# Mutating a nanobody against a Chitinibacteraceae integrase

The starting design was a nanobody (VHH) set against a site-specific integrase from Chitinibacteraceae, possibly a single domain of it. All structures and changes in binding described here came from computation, not experiment.

Target sequence: MNRDLTEDELRRLFKCLKNHRADPLARRDLAVYQFLNETGLRINEFAQTTKGDARQWIQNARLFIAASRRKGVRTQAGRIERRDHSYLLNQTASNALRELLTLNEQQMRSQGDLWDDDCPLVVAKTGAALSVRSYQARLQGWANQAGLPAGISPHCFRHTVAQRTRRQTVASDPFLQVAYKLGQSARASAMLYSKPSRQELEAEAERLEGHRGGRTPKREFLRGMHA

Starting nanobody: QVQLVESGGGSAQPGGSLRLSCAVSGSIFSLRELGWFRQAPGKQRELVARINKRRDKTNYADSVKGRFTISRDNGWNTVYLQSNSLKPEDSAVYYCNVLAKTAGSRLYESYWGQGTQVTVSS

Predicted complex (target, then binder):
Amino acid sequence: MNRDLTEDELRRLFKCLKNHRADPLARRDLAVYQFLNETGLRINEFAQTTKGDARQWIQNARLFIAASRRKGVRTQAGRIERRDHSYLLNQTASNALRELLTLNEQQMRSQGDLWDDDCPLVVAKTGAALSVRSYQARLQGWANQAGLPAGISPHCFRHTVAQRTRRQTVASDPFLQVAYKLGQSARASAMLYSKPSRQELEAEAERLEGHRGGRTPKREFLRGMHA
Amino acid sequence: QVQLVESGGGSAQPGGSLRLSCAVSGSIFSLRELGWFRQAPGKQRELVARINKRRDKTNYADSVKGRFTISRDNGWNTVYLQSNSLKPEDSAVYYCNVLAKTAGSRLYESYWGQGTQVTVSS
Repeated sequence: MNRDLTEDELRRLFKCLKNHRADPLARRDLAVYQFLNETGLRINEFAQTTKGDARQWIQNARLFIAASRRKGVRTQAGRIERRDHSYLLNQTASNALRELLTLNEQQMRSQGDLWDDDCPLVVAKTGAALSVRSYQARLQGWANQAGLPAGISPHCFRHTVAQRTRRQTVASDPFLQVAYKLGQSARASAMLYSKPSRQELEAEAERLEGHRGGRTPKREFLRGMHA
Repeated sequence: QVQLVESGGGSAQPGGSLRLSCAVSGSIFSLRELGWFRQAPGKQRELVARINKRRDKTNYADSVKGRFTISRDNGWNTVYLQSNSLKPEDSAVYYCNVLAKTAGSRLYESYWGQGTQVTVSS
């Protein structure tokens, strides 16, 4: 549940959805997962996104979620704070939003409705925003069909984005960079993503004990630790 | 805060008719759609009919076209479903649904009644 997705898991998931692209719901879900995989946006924040939001974000190449729409976070002083979240959109995220807008227009036209900016970007059959529970259930269904382990949730994309950003940034404080991208405190990012994986710890153990007993340490663990 | 109360359900013979009503009340800032859904045992809830307020346009499930007619009062406080030529396959719990926004809400939300049973003898 609270783990990142491997590149292989992402490829399997996306391939499964692409194989079903004749189904508009599969096209929709693919675009949602592509957007989450690029942005790490929380599913409850994404679920409240409107067509107007998407158009504005595409135009500005930047997502923006006002503090009033965000869950507060506890500070070191114990207070609850709410912050605006703003971050650049890359081309993949922008293209996912364009696909979602196209699918929304097709759905709303078939229902005889001409909503504009206040329409949810992703709608249920009733016209209301697709629920967080529905996003979770649909993703679990696609993950199962793609042969992925149980427990895949939309938050897995957020963890994936956090780890990708930590590994790829050249900034002097990787956890601040993660916090900036995800709209969270730098302390929260450090707490969640500073720990080595079990595999990294075992690789270091192998290096340490190999020095005494002739075993060769795993290089992947040491590469991650040299930074 | 938004309340929907269905009435008019019951038993009917094949070929018979029932008129369902749904009274809508509560603090509604903006109303978008009113309609009826139904759910038979072991099946998923499905759309029966709805009206889009802005366009005053109706939409019907294929299974009920020509037999069912959705309507509403001038104030949009009551929605009706005139269900004619009833068949045993129309037996289900019928739910009133409103897509509406309350004050301070960013998005339209779906509100549901408790449901009213319609039973058509086989």

Numbering is sequential along each chain and follows no antibody scheme. The nanobody sat mostly on target loops, with CDR1 and CDR2 meeting target D113, L114 and K125. CDR3 covered target T126 to A128, helped by framework W112, and reached across to the target's helical residues Q48, D53 and R69.

## Round 1: L107V+E109D

L107V+E109D ranked level with the starting design, which remained the current lead. In CDR3, L107 had rested on target Q48 and E109 had grazed target A128. The mutant could not be placed reliably, so its contacts explained nothing.

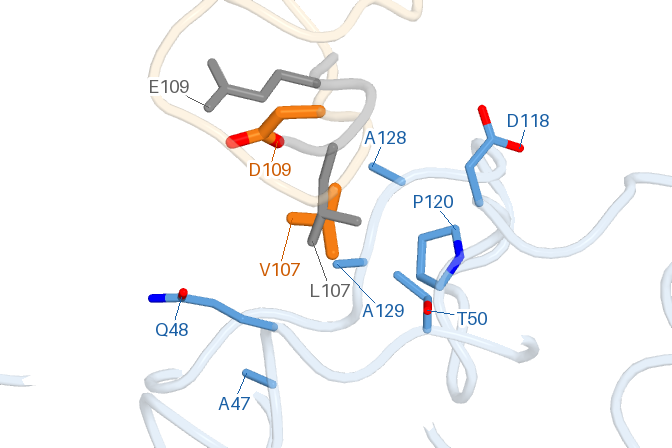
L107V+E109D near target Q48 and A128, with old side chains in gray, new ones in orange and target residues in blue. Here and below, any dashes link polar atoms that lie close in one sampled model; only those that persist from model to model count as bonds in the text.

## Round 2: F29Y+E33Q

F29Y+E33Q made a far better predicted binder and became the current lead. In CDR1, E33 had held a negative charge near target D113. Neutral Q33 hydrogen-bonded to the backbone of target T126 instead, plausibly trading repulsion for attraction. Neither residue at binder position 29 made steady contact, though the two mutations were not tested separately.

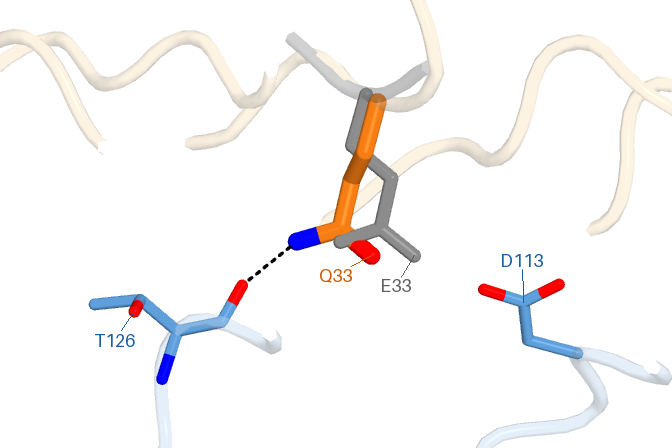
E33Q with target D113 and T126.

## Round 3: K57L+L99V

K57L+L99V ranked worse and was dropped. In CDR3, the shorter valine kept target G127 and A128 but no longer reached W115, while L57 in CDR2 only brushed target G112, where lysine had packed. New CDR3 contacts with target P120 and A129 apparently did not compensate.

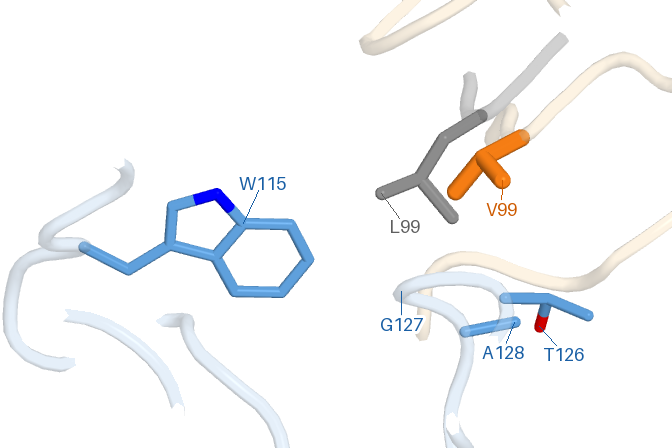
L99V beside target W115, G127 and A128.

## Round 4: N52H+R55Y

N52H+R55Y left the ranking essentially unchanged and was not kept. Both CDR2 rings turned glancing contacts into packing, H52 against target D113 and Y55 against target L114. More contact alone did not seem to be enough.

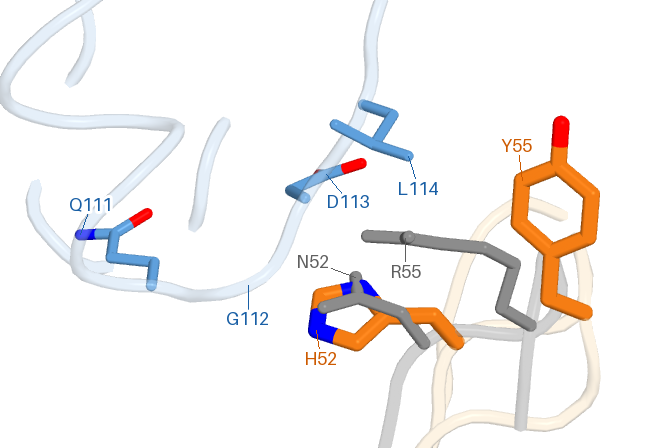
N52H+R55Y with target D113 and L114.

## Round 5: N97L+L107Y

With N97L+L107Y, the design ranked far worse. In the current lead's CDR3, N97 lightly touched target T126 and L107 lay against target Q48. The mutant's placement was too uncertain to trace the loss to either mutation.

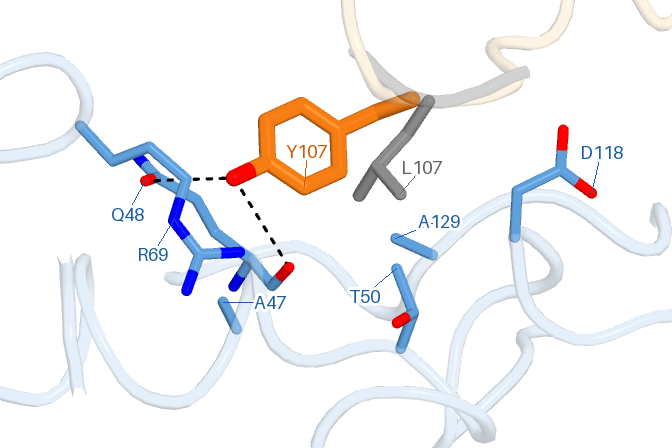
L107Y near target Q48, T50 and R69.

## Round 6: L34M+N52I

L34M+N52I ranked better and was carried forward. I52 packed against target D113, which asparagine had hardly reached, and binder N59 gained a hydrogen bond to the backbone of target Q111. The branched side chain may have seated CDR2 more snugly on this loop. M34 in CDR1 made no steady contact, but an indirect contribution remained possible.

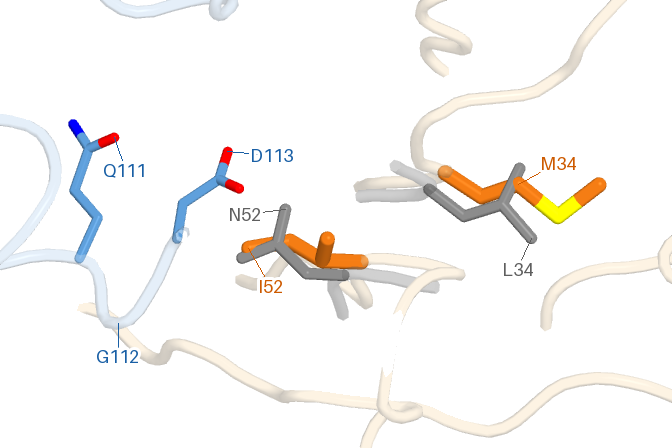
L34M+N52I with target Q111, G112 and D113.

## Round 7: K57T+A103P

K57T+A103P ranked about the same, so the current lead stood. Threonine reduced the packing on target G112 to a light touch, and CDR3 position 103 had no lasting target contact before or after.

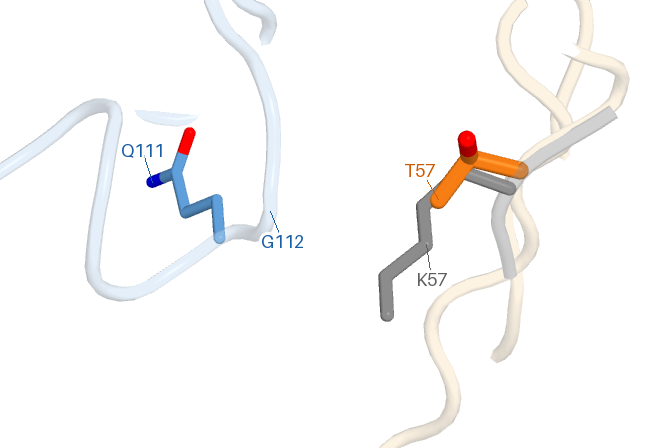
K57T next to target Q111 and G112.

## Round 8: K57T+Y108W

K57T+Y108W gave a poorer predicted binder. T57 again only grazed target G112, while W108 in CDR3 kept tyrosine's packing on target W115 and added a hydrogen bond to target D118. Since K57T had been tolerated in round 7, the bulkier ring was the likelier cause, although the contacts did not show why.

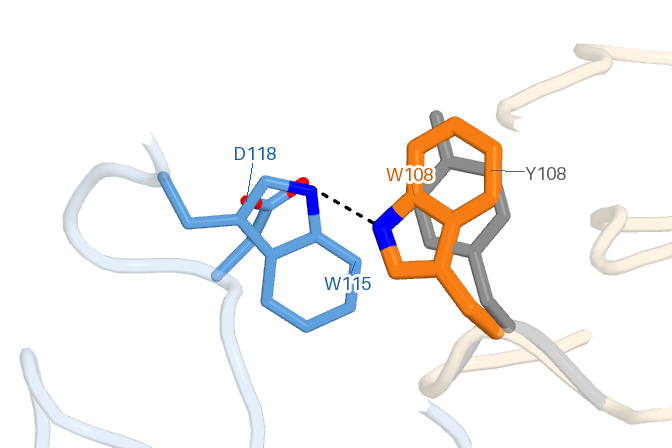
Y108W with target W115 and D118.

## Round 9: R55H+L107Y

R55H+L107Y ranked far worse. H55 lost arginine's faint contact with target L114. Y107 kept target Q48, reached T50 and hydrogen-bonded to R69, but binder N59 and R106 lost their bonds to the target backbone at Q111 and Q48. Fitting the larger ring may have shifted the nanobody at the expense of those bonds.

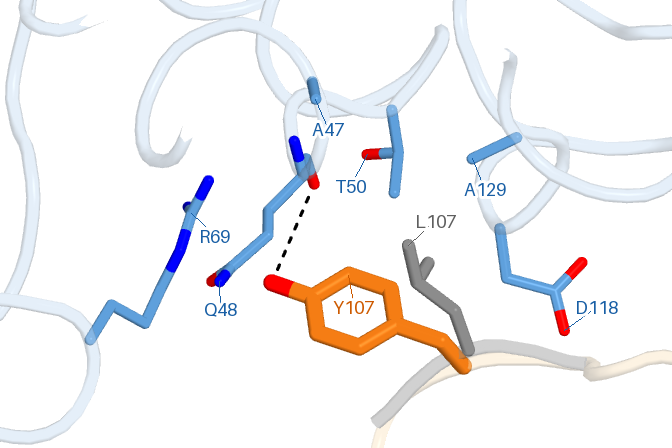
L107Y among target Q48, T50 and R69.

## Round 10: R32K+R55I

The R32K+R55I mutant ranked worse. In CDR1, lysine preserved the salt bridge to target D113 but lost the packing on target W115, suggesting that arginine's broad, flat tip offered more than charge. I55 skimmed target G112 and D113 instead of L114, and binder R54 lost its hydrogen bond to the target's L114 backbone.

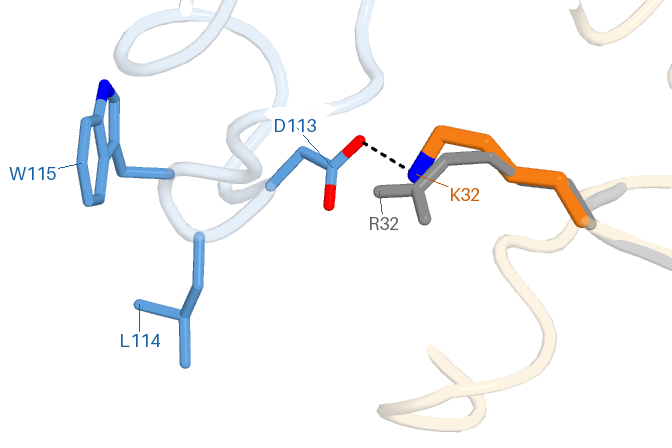
R32K beside target D113, L114 and W115.

## Round 11: K57T+S105Q

K57T+S105Q produced a better predicted binder, which became the current lead. This time T57 packed on target G112 as lysine had, and binder R55 settled against target L114. CDR3 position 105 made no steady contact with either side chain. As K57T had brought no gain in earlier pairings, Q105 may have helped indirectly, but the contacts left this unresolved.

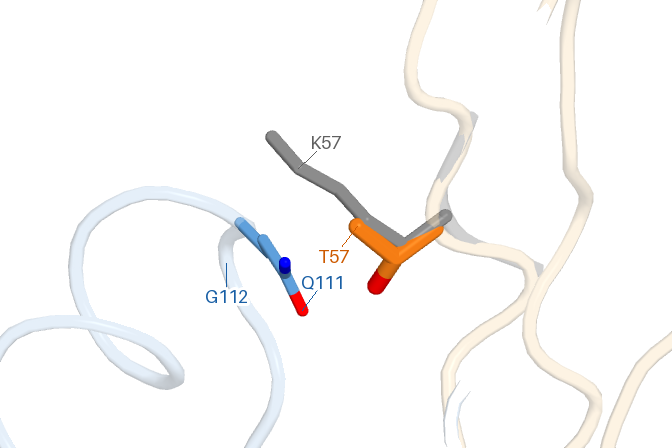
K57T with target Q111 and G112.

## Round 12: I52Y+K101R

I52Y+K101R ranked worse than the current lead. Y52 still packed on target D113 and added a hydrogen bond to target Q111. In CDR3, however, the salt bridge from K101 to target D118 dwindled to a marginal contact with arginine. Losing that charge pair may have outweighed the new bond.

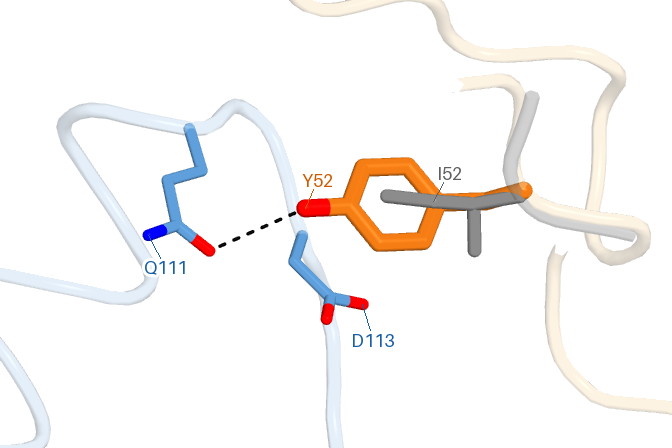
I52Y near target Q111 and D113.

## Round 13: I52S+S110A

I52S+S110A was a poorer predicted binder. S52 exchanged packing on target D113 for a hydrogen bond, while A110 in CDR3, lacking a hydroxyl, could only rest on target T126 where serine had hydrogen-bonded. Either trade could have been costly, despite a new bond from binder R32 to the backbone of target L114.

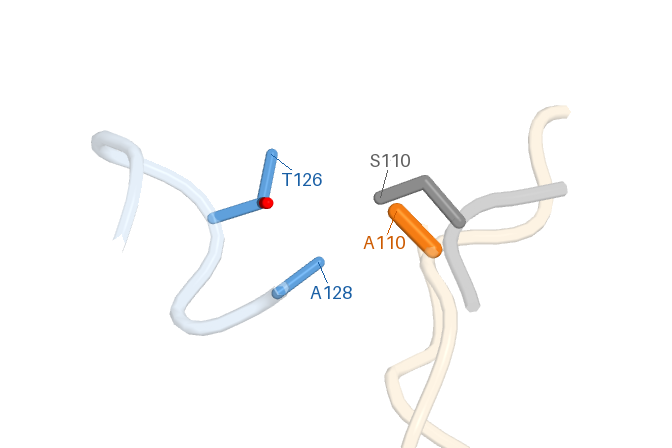
S110A with target T126 and A128.

## Round 14: R32H+L107Q

R32H+L107Q ranked far worse. H32 stayed on target W115, but this shorter, mostly neutral residue replaced the salt bridge to target D113 with a hydrogen bond. Q107 kept the packing on target Q48 and bonded to its backbone, while binder T57 lost its packing on target G112. The missing charge pair and the cost of burying a polar amide were both plausible causes.

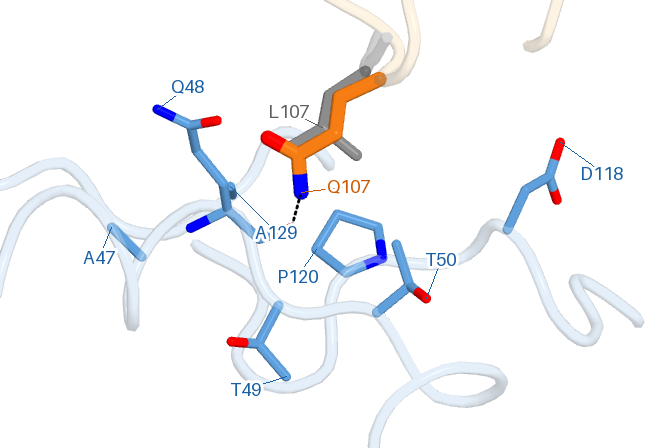
L107Q near target A47, Q48 and T50.

## Round 15: R106P+S110A

With R106P+S110A, the nanobody ranked worse. In CDR3, R106 had formed a salt bridge with target D53, bonded to the backbone of target Q48 and packed on target R69 despite their like charges. Proline retained only a slight touch on Q48. A110 again gave up the bond to target T126, so both mutations probably removed something useful.

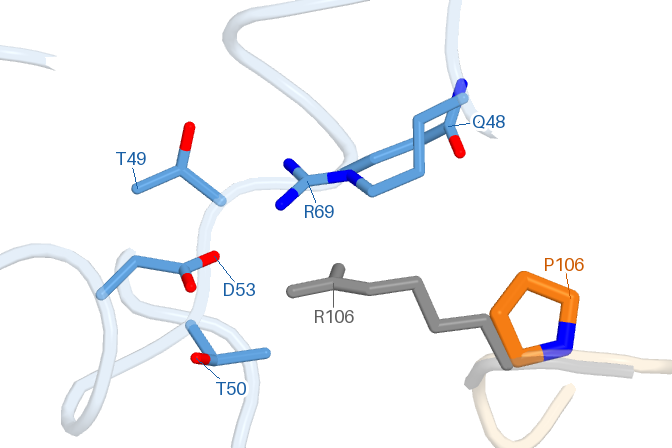
R106P with target Q48, D53 and R69.

## Round 16: R55Y+R106Y

R55Y+R106Y yielded a poorer predicted binder. Y106 packed on target T50 and R69 and hydrogen-bonded to D53 and R69. That removed the like-charge pairing, but also the salt bridge and the bond to the target's Q48 backbone, which may have mattered more. In CDR2, Y55 only grazed target D113 and L114, and T57 stopped packing on target G112.

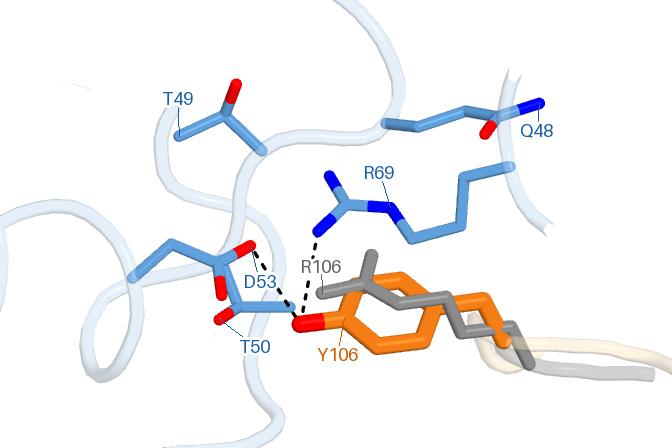
R106Y among target T50, D53 and R69.

## The final design

The best design was the one from round 11. It carried F29Y+E33Q+L34M+N52I+K57T+S105Q and ranked far better than the start, with a confidently predicted interface.

Final nanobody: QVQLVESGGGSAQPGGSLRLSCAVSGSIYSLRQMGWFRQAPGKQRELVARIIKRRDTTNYADSVKGRFTISRDNGWNTVYLQSNSLKPEDSAVYYCNVLAKTAGQRLYESYWGQGTQVTVSS

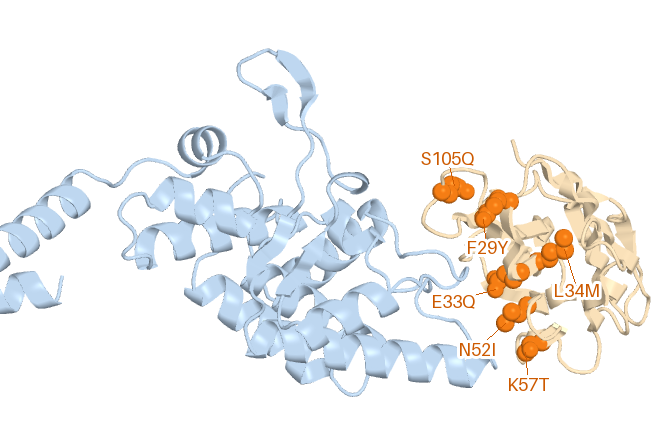
The final complex, with the target in pale blue, the nanobody in pale orange and side chains that differ from the start as orange spheres.

## What this target wants from a binder

The predictions favored a positive partner for each of three target aspartates: binder R32 for D113, K101 for D118 and R106 for D53. Designs replacing any of these ranked worse even when the charge was kept, though each also carried a second mutation.

Along the target loops, the favored design had a neutral Q33 and a hydroxyl-bearing S110 hydrogen-bonding to target T126, with framework F37 and W112 packed against it. Binder R50, R54 and N59 bonded to the target backbone. A branched, nonpolar I52 rested on target D113, and binder L99 was long enough to join R32 and Y108 on target W115.

On the binder, the predictions argued against an acidic residue at position 33, a shorter side chain at 99, tryptophan at 108, and tyrosine or glutamine in place of L107. They generally favored keeping existing salt bridges and backbone hydrogen bonds over adding new contacts at their expense.